Fitting an antibody to a deazaflavin-dependent oxidoreductase

The target, a deazaflavin-dependent oxidoreductase from Micrococcales: MTETDDEVVAAFRAGRTPPGMHADRLLLLTTTGRRSGDRHTSPLMRLPLPDADHVVASANASPRHPQWFRNLQVDPLVHVEVLGEEYDAVAQVLTHDEHDSAWDWILQFAPFFAEHQAGVDRTIPVVRLDRARPGEPAQGAR

The starting antibody Fv, numbered sequentially along each chain: VH: QVQLQQSGDDLVKPGASVKLSCKASGYTFENYHMDWIKQRPGQGLEWIGRIFPGNGKTYYNEIFKGKATLTVDISSSTAYIQLSSLSSEDSAVYFCARPLRFSSAPGYWGQGTSVTVSS VL: DIQMTQSPASLSASVGETVTITCRTSGDIKGELAWYQQKQGKSPQLLVYNTGYLVDGVPSRFSGSGSVTQYTLKISSLQPEDFGNYYCQHYYEFSATFGGGTKVEIK

Computed backbone of the complex, before any changes:
Amino acid sequence: MTETDDEVVAAFRAGRTPPGMHADRLLLLTTTGRRSGDRHTSPLMRLPLPDADHVVASANASPRHPQWFRNLQVDPLVHVEVLGEEYDAVAQVLTHDEHDSAWDWILQFAPFFAEHQAGVDRTIPVVRLDRARPGEPAQGAR
Amino acid sequence: QVQLQQSGDDLVKPGASVKLSCKASGYTFENYHMDWIKQRPGQGLEWIGRIFPGNGKTYYNEIFKGKATLTVDISSSTAYIQLSSLSSEDSAVYFCARPLRFSSAPGYWGQGTSVTVSS
Amino acid sequence: DIQMTQSPASLSASVGETVTITCRTSGDIKGELAWYQQKQGKSPQLLVYNTGYLVDGVPSRFSGSGSVTQYTLKISSLQPEDFGNYYCQHYYEFSATFGGGTKVEIK
Repeated sequence: MTETDDEVVAAFRAGRTPPGMHADRLLLLTTTGRRSGDRHTSPLMRLPLPDADHVVASANASPRHPQWFRNLQVDPLVHVEVLGEEYDAVAQVLTHDEHDSAWDWILQFAPFFAEHQAGVDRTIPVVRLDRARPGEPAQGAR
Repeated sequence: QVQLQQSGDDLVKPGASVKLSCKASGYTFENYHMDWIKQRPGQGLEWIGRIFPGNGKTYYNEIFKGKATLTVDISSSTAYIQLSSLSSEDSAVYFCARPLRFSSAPGYWGQGTSVTVSS
Repeated sequence: DIQMTQSPASLSASVGETVTITCRTSGDIKGELAWYQQKQGKSPQLLVYNTGYLVDGVPSRFSGSGSVTQYTLKISSLQPEDFGNYYCQHYYEFSATFGGGTKVEIK
């Protein structure tokens, strides 16, 4: 069984179940590299809150923010692939109050994130993926 | 592919210590917890604890505090368990296991190391 | 501190029968429960995680269900390779506990 990000991305795009995952819980997030300008695709847990898909910048309880999170802080226009569709989105890092509300929902859906948060000193960010209208310029969160 | 290769079986004397290893490959070692599980002959599974290699943080089952010490060596992608003050109750198979990516459930298991404590 | 009770401790069944194994918890584990099969002399193999998600390659005759404090593994139409030991495990909130196990034997 293989589990590198590249292998997960390839499996998902080929319509195969990624190792140790379910396709309905997977989201591919493509961000633009903050220094290189290159596109980077990361497989993440899909958190389908009622208003939009969300992602959590846990990096498996790493003490540092993941690269894709740092990328979208500079360029919030991202591409999203989920089971059966793909779309462009504007990434919105949740504010303190928005974060707390979403976190309660997230812990009901994916309780293991409580362990991740307890394992690090940083507050693990939550990012909302607001669908971009075709042709409309993105307005980034800062 | 994810693989966990455990060290060879040990025969040890009461009162000694032993250090068992679990070498990981096929994933980024520092990004996933490593769990340790004990199984005595003919008995069920007991969770010992887990370590996060990225920062060395550990969680232990209370009954194994003082008995087991979990450590890692990131440069060799190896997790360790040290068992101290061995007695016959410590004779068991010891497994390392890595959780799934999107769940804390142990999904990838080593082959186990048998420790026999004999007088 | 969440306690686990797995039942039955053993059962006997014939090939083609359907069997059910149950785990009860002393508190709500939010569906963070897994089921394992272990053959004699082998490592445990994960069958089901997060209550009902079947691991790739596990036959569809295995299914998990439950909520809150009661969880069930169902094995429909038992096959000869299904005899062995089964364990539930929760992994909720910084702890993990295995059930006592269920030995499934051929009748």

The heavy chain meets the target's acidic N-terminus, a hydrophobic patch around M21 and M45, and the loop carrying N60. The light chain touches target H22 and R25, and both chains reach the helix from P111 to G119. Every structure and outcome here comes from computation, not measurement. Each mutant is compared with the working design, the best so far.

1. Heavy-chain F52 rests on target A61, while light-chain K30 grazes target Q108 and P111. Does heavy-chain F52Y + light-chain K30T reduce predicted affinity? Yes, sharply, and no reliable pose emerges. The added hydroxyl may not fit beside the target loop, but either mutation could be responsible.

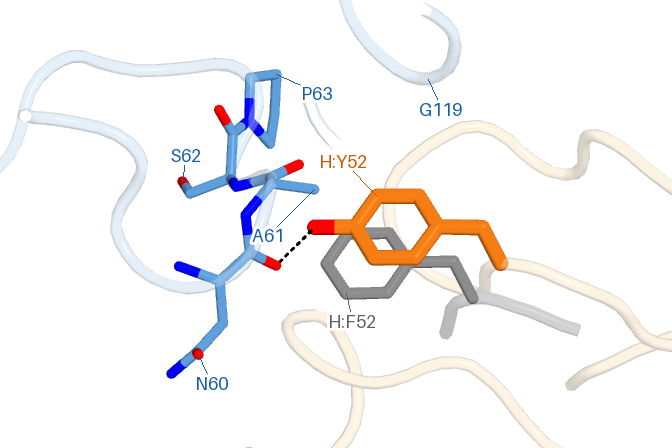
Heavy-chain F52Y near target N60, A61 and S62, with the old side chain gray, the new one orange and target residues blue. Dashes in these pictures mark polar contacts in a single prediction; a bond that most other predictions lack is treated as absent in the text.

2. Heavy-chain G54 has no steady contact, and heavy-chain K57 hydrogen-bonds to the backbone of target A118. Tighter or looser binding after G54S + K57Y? Tighter, the prediction says, so this becomes the working design. S54 bonds to the backbone of target N60, and Y57 lies against target G119. Heavy-chain Y32 and N55 also gain hydrogen bonds, though S104 loses one. A small hydroxyl plausibly suits the loop's exposed backbone, but the mutations share the credit.

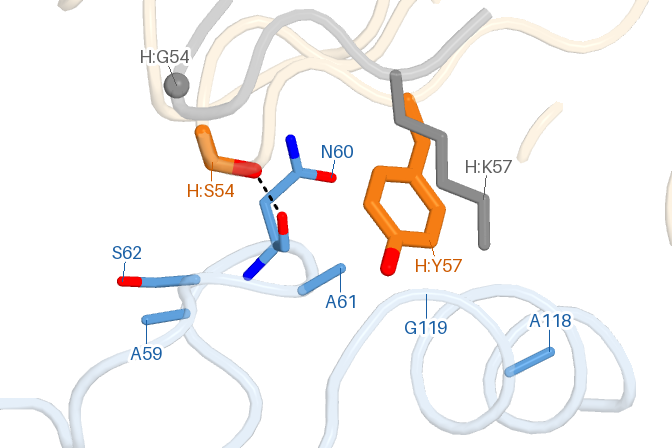
Heavy-chain G54S + K57Y near target N60, A61, A118 and G119.

3. Light-chain E32 sits against target P111, while light-chain G52 makes no lasting contact. Is E32F + G52D expected to bind worse than the working design? Yes, far worse, with no dependable pose. The ring might crowd the helix, or replacing glycine might strain its loop; there are no contacts to tell us.

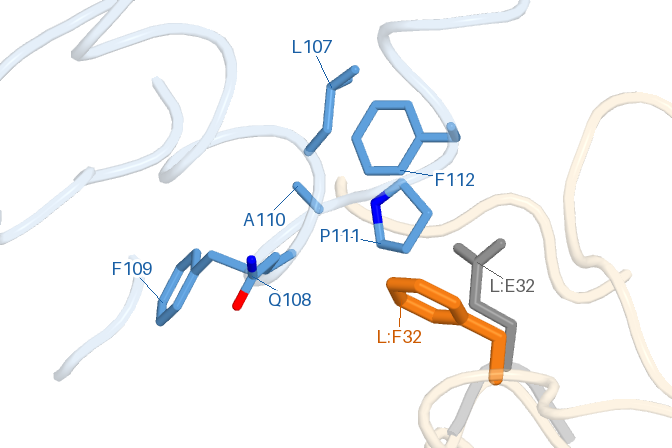
Light-chain E32F near target Q108, P111 and F112.

4. Heavy-chain Y59 leans on target E115, and heavy-chain L100 on target G20. Does Y59H + L100F lower the computed affinity? Yes, greatly, and the complex cannot be modelled with confidence. Both positions may be particular about shape, though we cannot separate their effects.

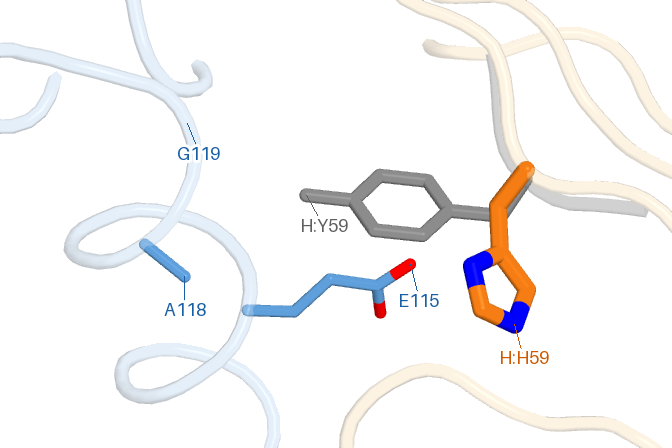
Heavy-chain Y59H near target E115, A118 and G119.

5. Heavy-chain N31 bonds through its backbone to target N60, which heavy-chain H33 only brushes. Is modelled binding tighter or looser after N31D + H33N? Tighter, and we carry both forward. D31 keeps the backbone bond, despite lying near the like charge of target D5, and N33 adds a hydrogen bond to target N60. Pairing two amides, each able to donate and accept, is a likely source of the gain.

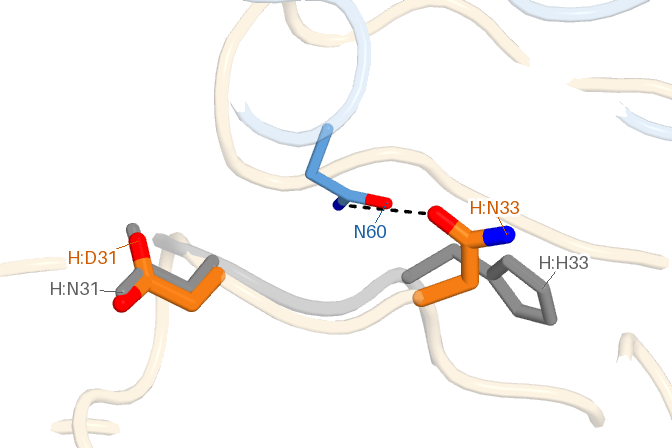
Heavy-chain N31D + H33N beside target N60.

6. Heavy-chain N33 now bonds to target N60, while heavy-chain Y59 touches target E115 and bonds to its backbone. Is N33H + Y59V a worse binder in the prediction? Yes, it is worse. H33 finds no steady partner, V59 hardly reaches E115, and the antibody shifts toward target S62 through R64. The new contacts there apparently cannot repay the lost hydrogen bonds.

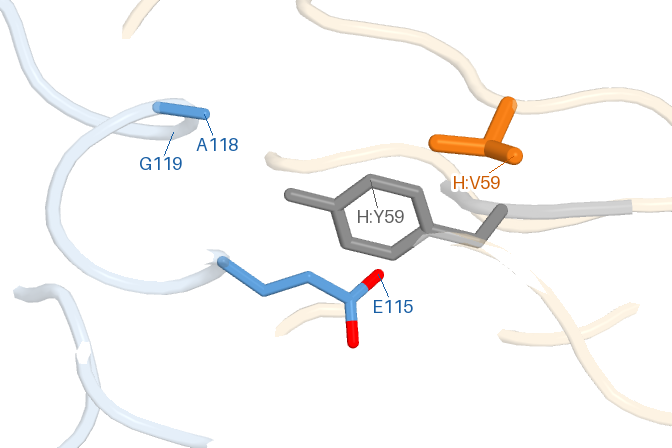
Heavy-chain Y59V near target E115, A118 and G119.

7. Again heavy-chain N33 holds target N60, and heavy-chain L100 covers target G20. Does N33Y + L100I reduce the expected affinity? Yes, by a wide margin, leaving no trustworthy pose. Tyrosine may be too large for the asparagine's place, although the isoleucine could contribute.

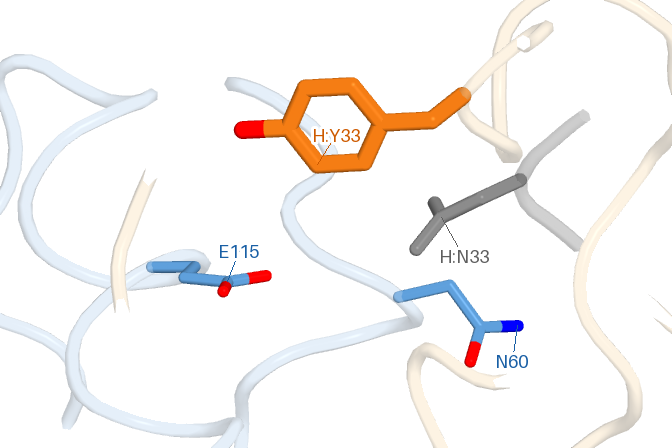
Heavy-chain N33Y near target N60 and E115.

8. Heavy-chain Y57 lies on target G119, and light-chain Y92 on target P111. Tighter or looser after heavy-chain Y57K + light-chain Y92L? Predicted binding is tighter, giving a new working design. The restored K57 has no steady contact, L92 still covers P111, and heavy-chain F52 gains target E115, whose backbone bond to heavy-chain Y59 disappears. Leucine may fit the nonpolar proline ring better, but the contacts do not clearly explain the gain.

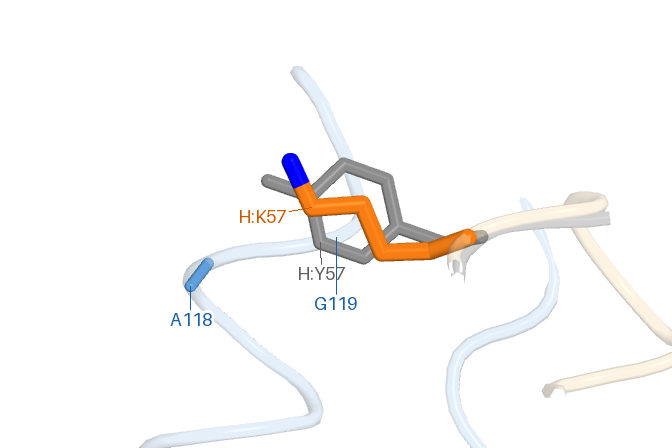
Heavy-chain Y57K near target A118 and G119.

9. Heavy-chain M34 makes no regular target contact, while heavy-chain L100 rests on target G20. Is M34L + L100I computed to bind worse than the working design? Yes, worse. L34 still has no partner, I100 meets target M1 instead, and heavy-chain N33 loses its bond to target N60. Either mutation might nudge the loops out of place. Since I100 permits a pose here, Y33 looks the likelier culprit in mutant 7.

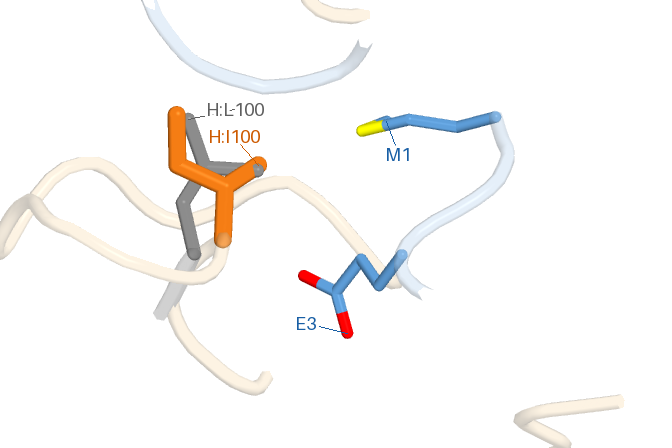
Heavy-chain L100I near target M1 and E3.

10. Heavy-chain F102 nestles among target R25, L26, L44 and M45, and light-chain Y53 touches target H22. Does heavy-chain F102Y + light-chain Y53K reduce modelled affinity? Yes, severely. Y102 keeps M45 but otherwise moves to target M21 and F112, while K53 keeps H22 but approaches the positive R25. The pose shifts, and heavy-chain D31 and N33 both lose their bonds to target N60. A hydroxyl in a greasy patch and charge repulsion are both plausible costs.

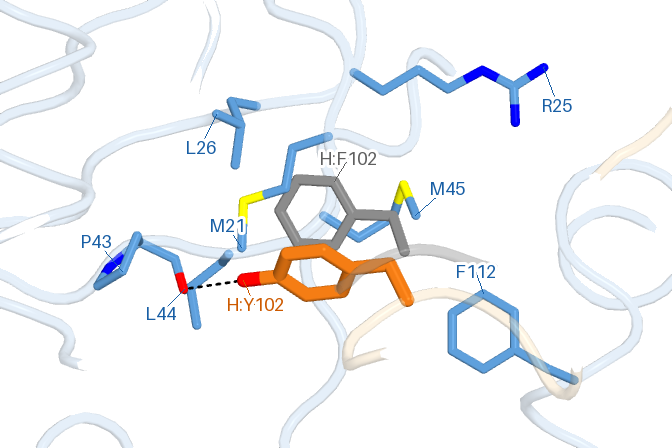
Heavy-chain F102Y among target M21, L26, L44, M45 and F112.

11. Heavy-chain N33 bonds to target N60, and light-chain E93 lies along target P111 and A114. Is predicted binding tighter or looser after heavy-chain N33H + light-chain E93I? Looser. H33 merely skims N60, I93 trades A114 for target E115, and heavy-chain F52 and L100 slip off target A61 and G20. Histidine again makes no bond to N60, which probably matters.

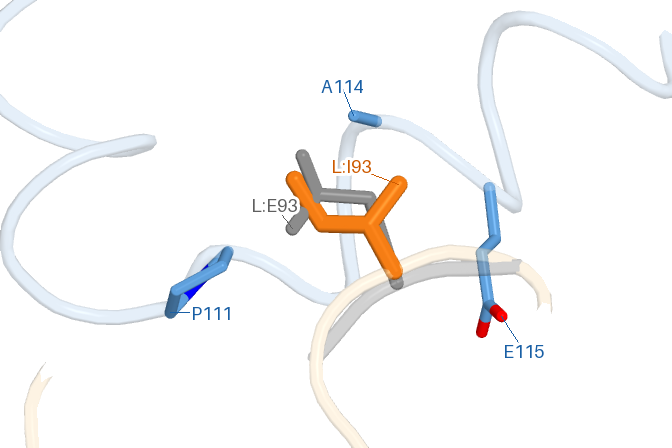
Light-chain E93I near target P111, A114 and E115.

12. Heavy-chain D31 and N33 both bond to target N60, the former through its backbone. Should we expect D31N + N33R to bind worse? Yes, it comes out worse. The antibody shifts, N31 settles on target S62, and R33 scarcely touches target E115, forming no salt bridge. Arginine seems too long to replace the short link to N60.

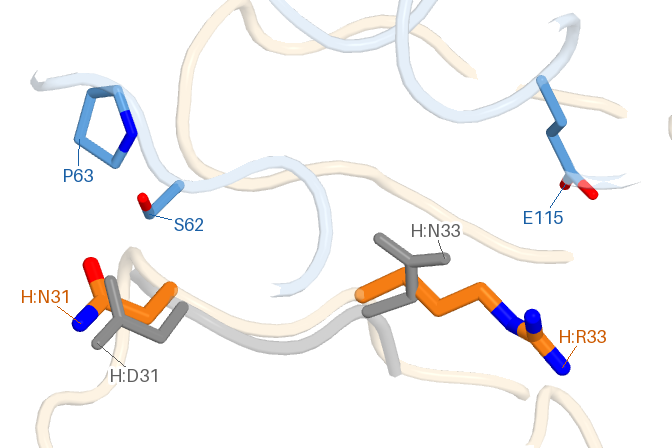
Heavy-chain D31N + N33R near target S62, P63 and E115.

13. Heavy-chain R101 forms a salt bridge with target D5, touches target M21 and bonds to the backbone of target P43; heavy-chain S104 grazes target F112 and E115. Does R101K + S104W reduce predicted affinity? Yes, steeply. K101 touches M21 and P43 but makes neither polar link, while W104 presses on target F112 and H116. Lysine probably cannot bridge two partners as arginine's broad tip does, and tryptophan's bulk may add to the cost.

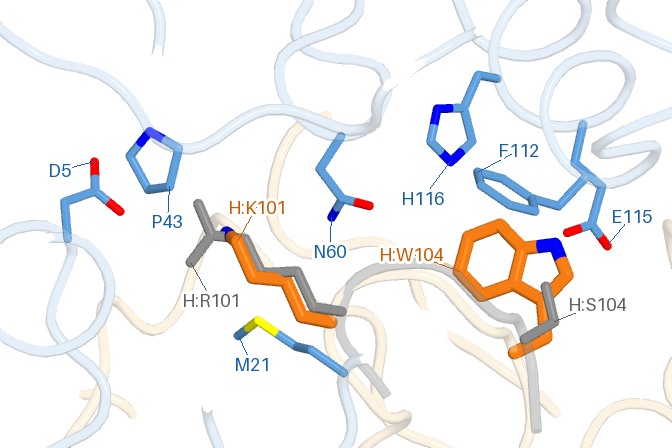
Heavy-chain R101K + S104W near target D5, M21, P43, F112 and H116.

14. Heavy-chain Y108 hydrogen-bonds to target E3, and light-chain Y53 rests on target H22. Tighter or looser after heavy-chain Y108F + light-chain Y53L? Looser, by computation. F108 lies against target M1, and L53 touches target H22 and R25. Losing the hydroxyl that held E3 is the simplest explanation, though losing the light-chain ring may count too.

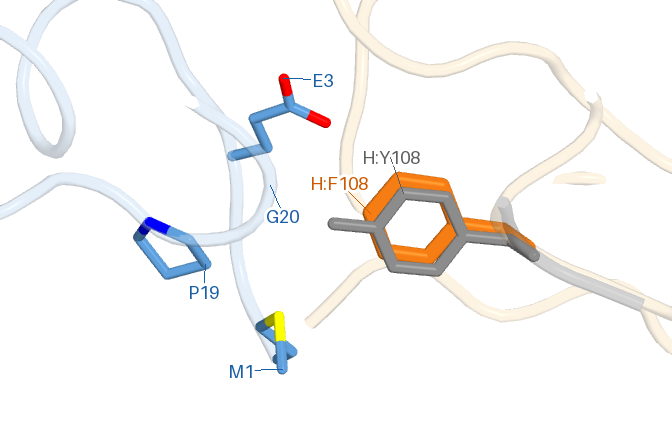
Heavy-chain Y108F near target M1 and E3.

15. Light-chain E32 and E93 both touch target P111, and E93 also reaches target A114. Is E32D + E93Y predicted to bind worse than the working design? No, it is about equivalent, and the working design stays. Both keep their contacts and Y93 adds target E115, but light-chain F94 loses A114. These small gains and losses may cancel.

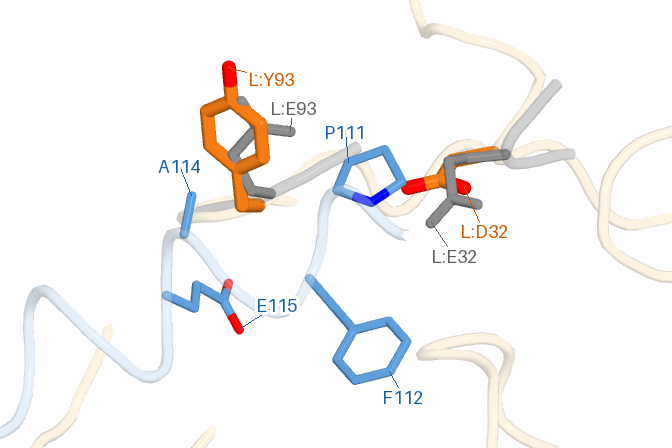
Light-chain E32D + E93Y near target P111, A114 and E115.

The best design overall is mutant 8, carrying heavy-chain N31D + H33N + G54S and light-chain Y92L. Its interface is confidently modelled, and it is predicted to bind far better than the start.

Its sequence: VH: QVQLQQSGDDLVKPGASVKLSCKASGYTFEDYNMDWIKQRPGQGLEWIGRIFPSNGKTYYNEIFKGKATLTVDISSSTAYIQLSSLSSEDSAVYFCARPLRFSSAPGYWGQGTSVTVSS VL: DIQMTQSPASLSASVGETVTITCRTSGDIKGELAWYQQKQGKSPQLLVYNTGYLVDGVPSRFSGSGSVTQYTLKISSLQPEDFGNYYCQHYLEFSATFGGGTKVEIK

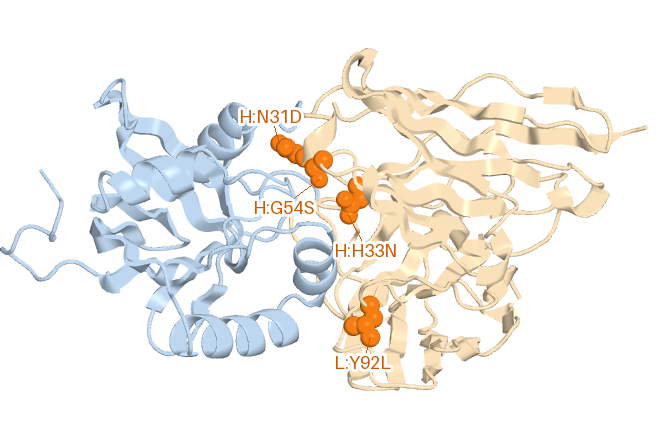
The final complex, with the target pale blue, the binder pale orange and side chains that differ from the start as orange spheres.

So what does this target want? With the caution that mutations always came in pairs, the predictions favor small polar side chains at its N60 loop: heavy-chain N33 and S54, supported by the backbone of D31. Its acidic residues favor arginines, with heavy-chain R98 at target E3, R101 at target D5 and R50 at target E115, while the hydroxyls of heavy-chain Y32 and Y108 also suit E3.

Nonpolar packing supplies the rest: heavy-chain F102 in the patch around target M45, L100 on target G20, and F52 between loop and helix. Along that helix, light-chain L92 covers target P111 and F94 spans target A114 to A118, while light-chain positions 32 and 93 tolerate some change.

The predictions argue against larger residues at heavy-chain 33, added hydroxyls at 52 or 102, lysine at 101, and replacing Y59 or L100. They also discourage a positive charge at light-chain 53, beside target R25, and trading established hydrogen bonds for extra packing.